Interviewer: The target is the dimerisation/phosphoacceptor domain-containing protein of a signal transduction histidine kinase from unclassified Acidobacteriota.

Target sequence: MKPSKQIVKNTLAEERSEQPEDPVRQLCHEISGPLTSILVHCDLLLENASAPDARQRLVAIQGEALRISRSLRAASQN

Starting nanobody: QVQLVESGGGLVQAGGSLRLSCAASGNIYNVLSMGWYRQTPGSQRELVATIPSDEDDPAGNTNYVDSVKGRFTISGDNAKNTVYLQMSSLKPEDTAVYYCNLLVDLPEEDTFRVYWGQGTQVTVSS

Here is the predicted structure of the unmutated complex.
């Protein structure tokens, strides 16, 4: 009694139309969330970190994440 | 100076729903994201969900912690500088103080800043 596929031809999904959003812009949006989360987590960790090496690494990670975030925003604007 | 005002918290039974709101006001520019974090006593503040400043992402995937995927939905209204968290199928484990944040880029200082609200309590009873 397995139902047959009803999904016949109306699923022209991938080639259906010019995408409502540019794939590059979509990718930038998908990366931005995790990246800003990284910025916030590093900031929270720096509130409690006292070891100089750990602080230096966290600051470096923040700097790289911020630079990437700025690049993503520039790429998604046009 | 930026101010975040949360609302919508409260007491709800397991399986219930709540909608949190966070309105940002003040001199707001260069926003990277808005989001929700939560904290229980004795624990660190943890990510719940974030949405980039372009909140109308048609892909639908914002950054969620695994434990809330499929149950919580973050959305935003950039015209009002407001972020929302729709919470459904609530569990006692979701009990926490929920904090809204706003992440702002400061390119002149080559840094960024995080603004936090005061938090709103969500309590889920069994």

Designer: All structures and binding outcomes here are computed predictions, not measurements.

Interviewer: Numbering each chain sequentially, the first mutant is S53→T in the nanobody's CDR2. The serine grazes target R73.

Designer: It is predicted to be tolerated. Threonine rests against target I7, while binder D57 loses contact with target H29 and moves away from the like charge of target E21. The parent stays.

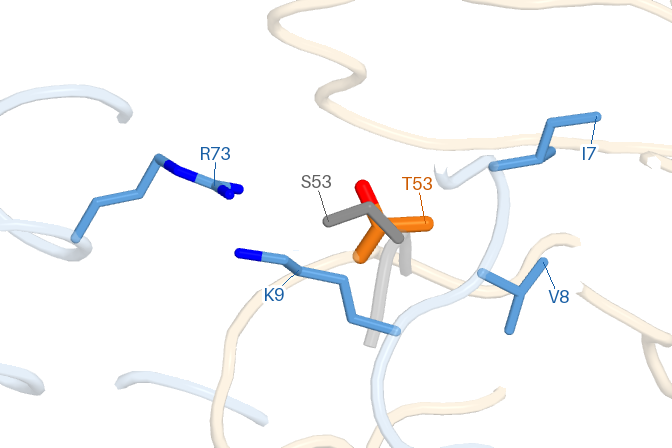
S53→T near target I7 and R73, with the old side chain gray, the new one orange and target residues blue. In every panel, a dashed line is a polar contact in that particular model; a bond that most other predictions lack is treated as absent in the text.

Interviewer: What about F112→Y with R113→K in CDR3? F112 lies against target L39, Q62 and L66; R113 has no lasting contact.

Designer: A predicted gain, and this becomes the parent. Tyrosine keeps the packing and adds hydrogen bonds to target Q62 and the L39 backbone, while K113 stays unengaged. The hydroxyl is a plausible cause, though neither change is tested alone.

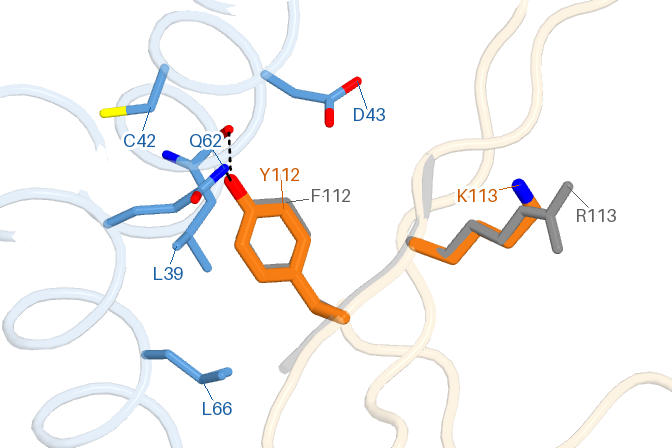
F112→Y and R113→K, with target L39, Q62 and L66.

Interviewer: In CDR1, L32 packs against target R73. How does L32→I fare?

Designer: It is predicted to be advantageous and is carried forward. Isoleucine still meets R73, and binder L103 moves from target T36 to V40. The different branching may seat the loops better, but the contacts offer no clear explanation.

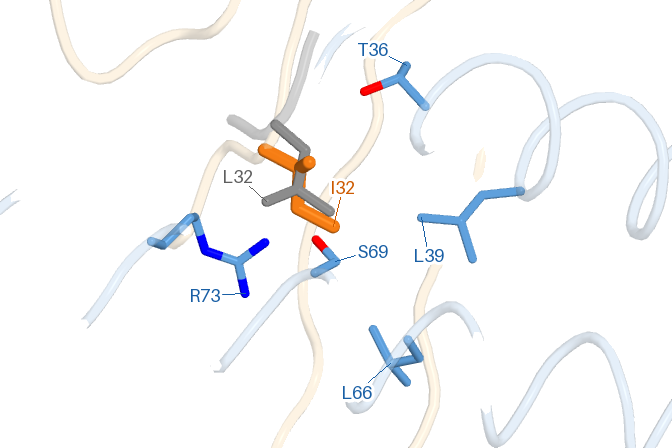
L32→I, with target T36, L39 and R73.

Interviewer: Take D105→N with T111→S in CDR3. D105 forms salt bridges with target R70 and R73, and T111 has a backbone hydrogen bond to R70.

Designer: The pair is predicted to be harmful. Serine keeps the backbone bond, but neutral asparagine offers only a hydrogen bond to R70, and binder I32 and L103 lose packing. The missing charge is the likelier culprit.

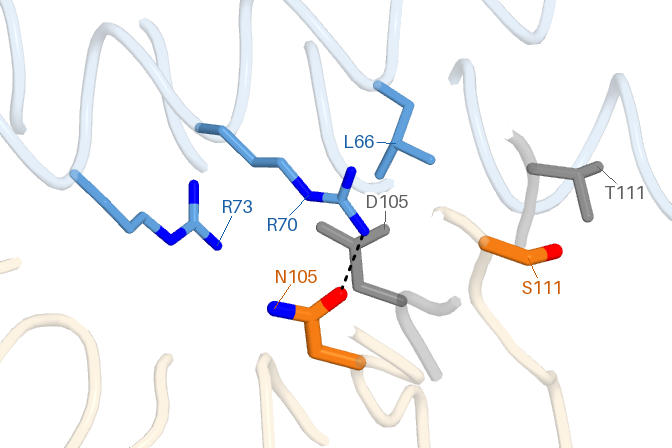
D105→N and T111→S, with target R70 and R73.

Interviewer: And L103→V? This CDR3 leucine sits on target L39 and V40.

Designer: No real change is predicted, so the parent stands. The shorter valine touches target T36 instead, suggesting that leucine's reach is dispensable.

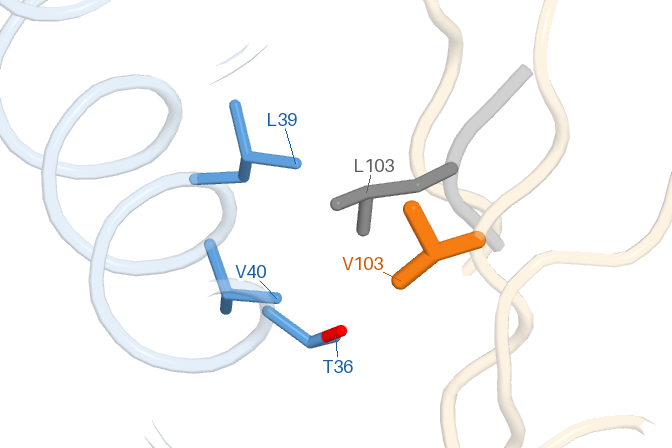
L103→V, with target T36, L39 and V40.

Interviewer: In CDR2, what do P52→S and E55→D do? Proline brushes target S32, and E55 has no steady partner.

Designer: They are predicted to be harmless, but are not kept. S52 holds no contact, and D55 only skims target K9 and R25. Binder D56 meets target R25 and binder N61 bonds to target S32, so this loop seems able to rearrange at little cost.

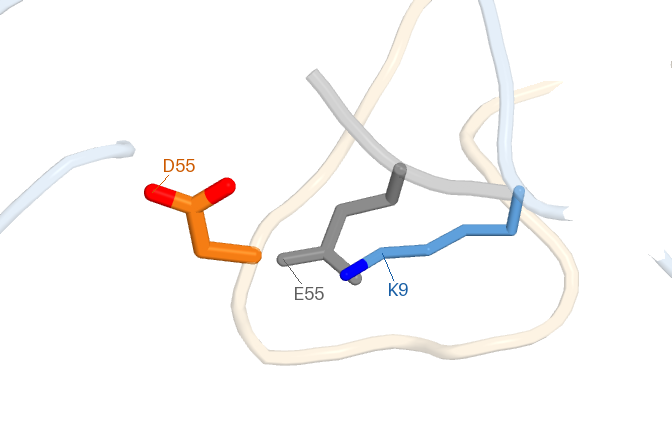
E55→D, with target K9.

Interviewer: Consider L103→Q with L106→Y. L103 covers target L39 and V40, while L106, also in CDR3, just reaches target R70.

Designer: That is a predicted loss. Glutamine touches target T36 and V40 and bonds to the T36 backbone, tyrosine remains marginal, and binder I32 leaves target R73. A polar amide may suit this greasy patch poorly, though the tyrosine could share the blame.

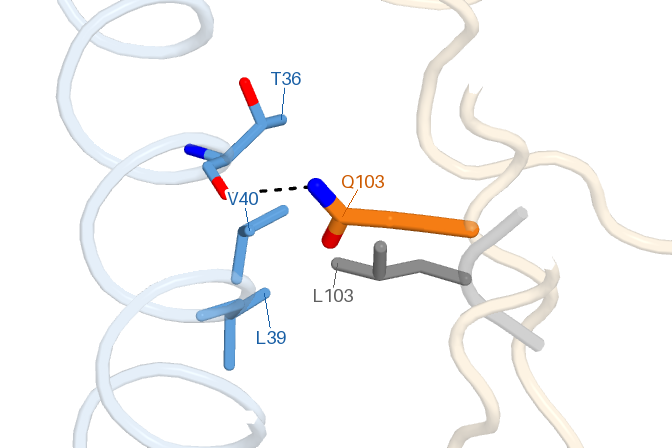
L103→Q, with target T36, L39 and V40.

Interviewer: D110 in CDR3 makes a salt bridge to target R70. What happens with D110→Q?

Designer: The change is predicted to be damaging. Glutamine hardly reaches target L66 and R70, and the bridge is gone. With nothing else changed, this suggests R70 favors a negative partner here.

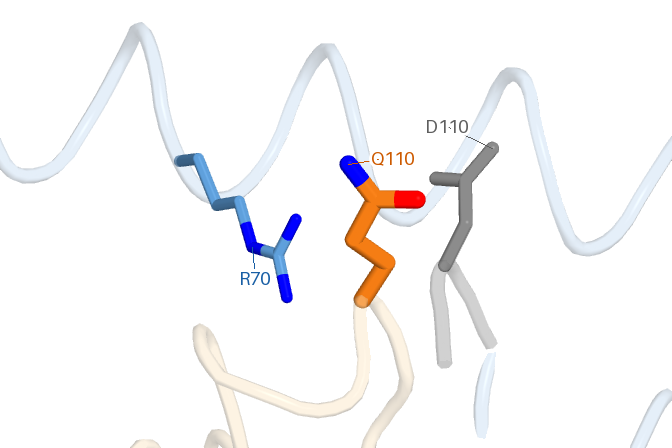
D110→Q, with target R70.

Interviewer: How about P52→I, where the proline only brushes target S32?

Designer: It is predicted to be tolerated, and the parent remains. Isoleucine packs more fully against S32, but covering a small polar residue apparently earns little.

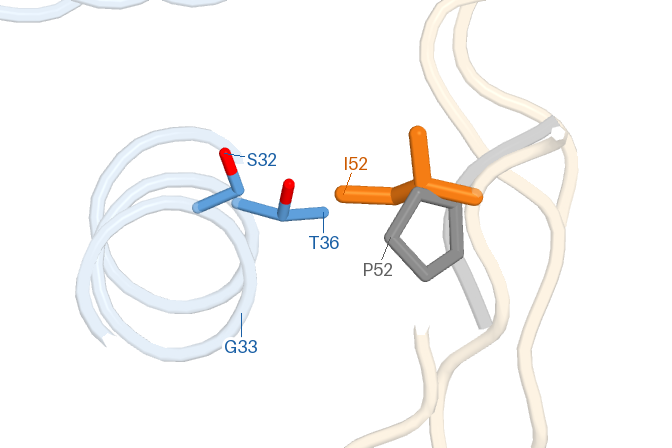
P52→I, with target S32, G33 and T36.

Interviewer: Next is S33→M with D105→S. S33 in CDR1 rests on target T36, and D105 pairs with target R70 and R73.

Designer: A large predicted loss. Methionine still touches T36, but S105 holds nothing, the pose shifts, and binder I32 and L103 shed contacts. Lost salt bridges and crowding at 33 could both contribute.

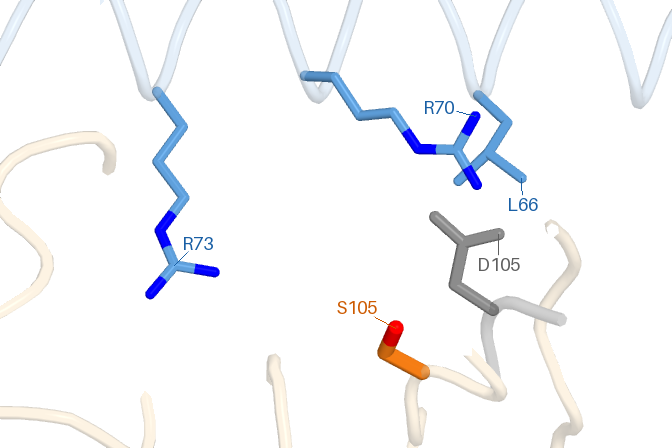
D105→S, with target L66, R70 and R73.

Interviewer: What of D105→E with Y112→L? D105 bridges those arginines, while Y112 packs on target L39, Q62 and L66 and hydrogen bonds to the first two.

Designer: Together they are predicted to be severely damaging. Glutamate keeps both salt bridges, but leucine gives up the hydrogen bonds and L66, and binder I32 leaves target R73. That points toward the missing tyrosine, although the longer acid may also strain the fit.

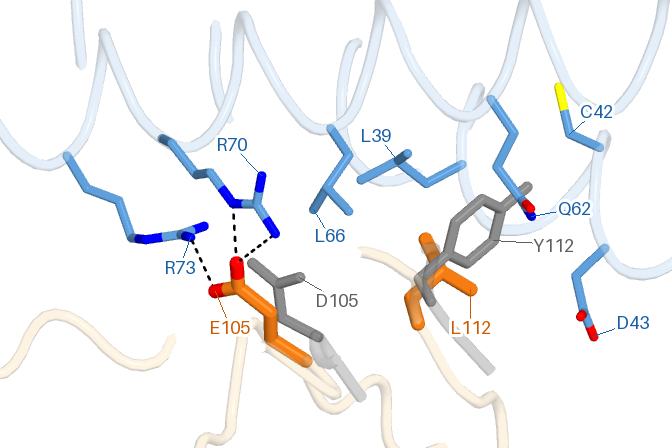
D105→E and Y112→L, with target L39, Q62, L66, R70 and R73.

Interviewer: And D105→T with Y112→P, starting from those same contacts?

Designer: This mutant is predicted to be very harmful. Threonine touches target L66 instead of the arginines, proline retains only packing on L39 and Q62, and the nanobody shifts. Probably two anchors fail at once, and proline may distort the loop.

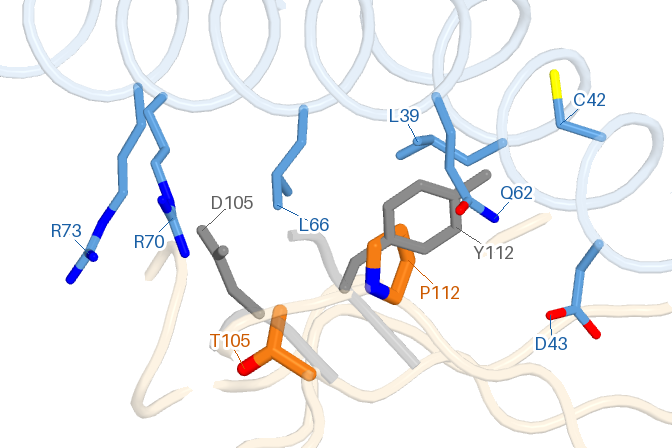
D105→T and Y112→P, with target L39, Q62, L66, R70 and R73.

Interviewer: Then L103→G with D110→T, replacing the leucine on target L39 and V40 and an acid paired with target R70?

Designer: The predicted loss is large, and no reliable pose emerges, so there are no contacts to read. Removing a hydrophobic side chain and a charge together may leave too little to position CDR3.

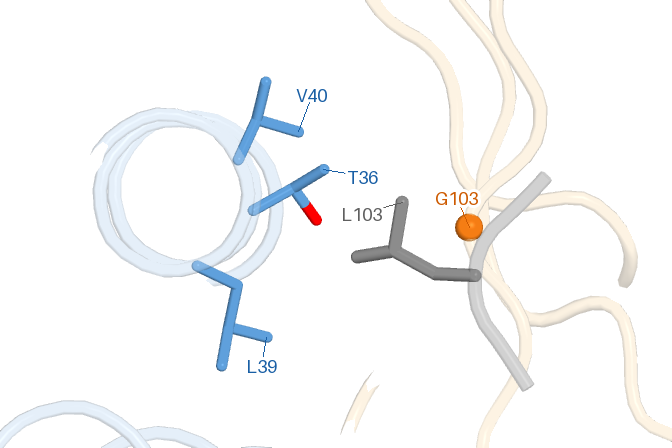
L103→G, with target T36, L39 and V40.

Interviewer: What about S33→A with L103→V? The serine lies on target T36, the leucine on target L39 and V40.

Designer: They are predicted to be helpful, giving a new parent. The pose shifts: alanine stays on T36, valine lightly touches T36 and V40, and binder T50 meets target G33. Since L103→V alone is neutral, the benefit seems to come from alanine or the combination, perhaps because small nonpolar groups let the helix settle better.

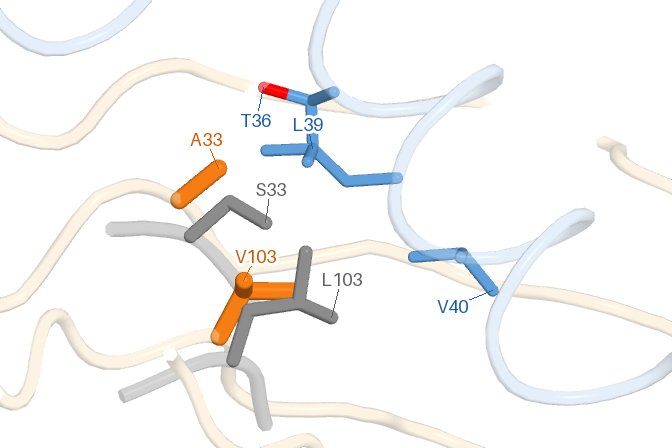
S33→A and L103→V, with target T36, L39 and V40.

Interviewer: With A33 against target T36, what does A33→G do?

Designer: It is predicted to be harmless, with no advantage, so alanine stays. Glycine scarcely touches T36, but in a shifted pose binder V103 packs there and binder I32 reaches target L39. Neighbours may compensate for the missing methyl.

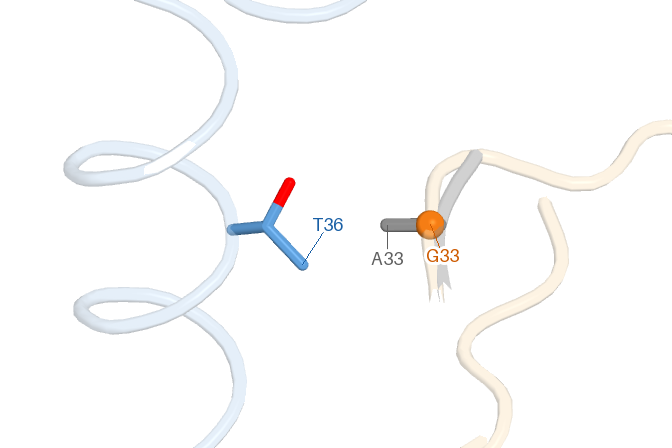
A33→G, with target T36.

Interviewer: And A33→L with V114→M? A33 meets target T36, and V114 in CDR3 meets target V40 and D43.

Designer: They are predicted to be highly damaging, and the complex has no dependable arrangement. Both side chains grow, so crowding against the helix is plausible, but neither can be singled out.

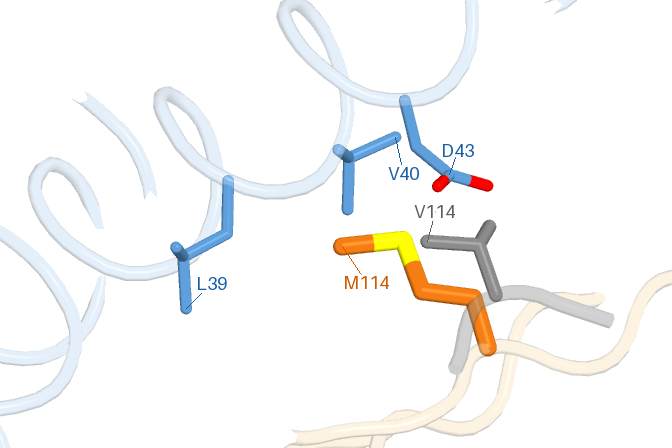
V114→M, with target L39, V40 and D43.

Interviewer: What about D105→P, where the aspartate again bridges target R70 and R73?

Designer: A steep loss is predicted. Proline has no stable contact, and the pose moves, bringing binder Y29, M34 and N78 against the target's N-terminal stretch. Losing the charge and constraining the backbone probably both matter.

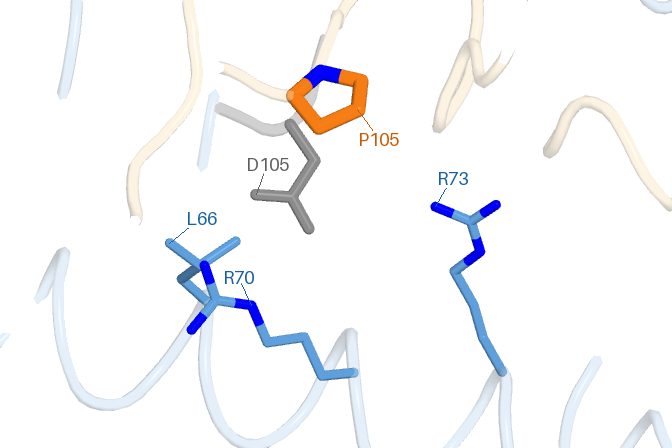
D105→P, with target L66, R70 and R73.

Interviewer: Which design comes out best overall?

Designer: The one carrying L32→I, S33→A, L103→V, F112→Y and R113→K. It is predicted to be far better than the start, with a confidently modelled interface.

Final nanobody: QVQLVESGGGLVQAGGSLRLSCAASGNIYNVIAMGWYRQTPGSQRELVATIPSDEDDPAGNTNYVDSVKGRFTISGDNAKNTVYLQMSSLKPEDTAVYYCNLVVDLPEEDTYKVYWGQGTQVTVSS

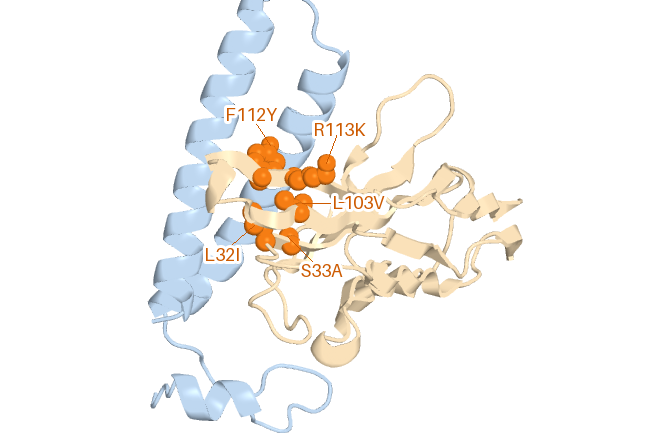
The final complex, with the target pale blue, the binder pale orange and changed side chains as orange spheres.

Interviewer: What does this target want from a binder?

Designer: The predictions favor acids facing its arginines: binder D105 against target R70 and R73, and D110 against R70. They favor tyrosine at binder 112, packing on target L39, Q62 and L66 with hydrogen bonds to Q62 and the L39 backbone. Isoleucine is preferred to leucine at binder 32, beside target R73.

Along target T36 and V40, they favor a small residue at binder 33 and a modest hydrophobic one at 103. Binder Y37, V114 and W116 also cover V40, though none is changed alone. CDR2 positions 52, 53 and 55 appear permissive.

The predictions argue against neutralizing either acid or replacing the tyrosine with leucine or proline. Bulk at 33 or 114, and glutamine or glycine at 103, also look risky, although these, like the tyrosine replacements, appear only alongside other changes.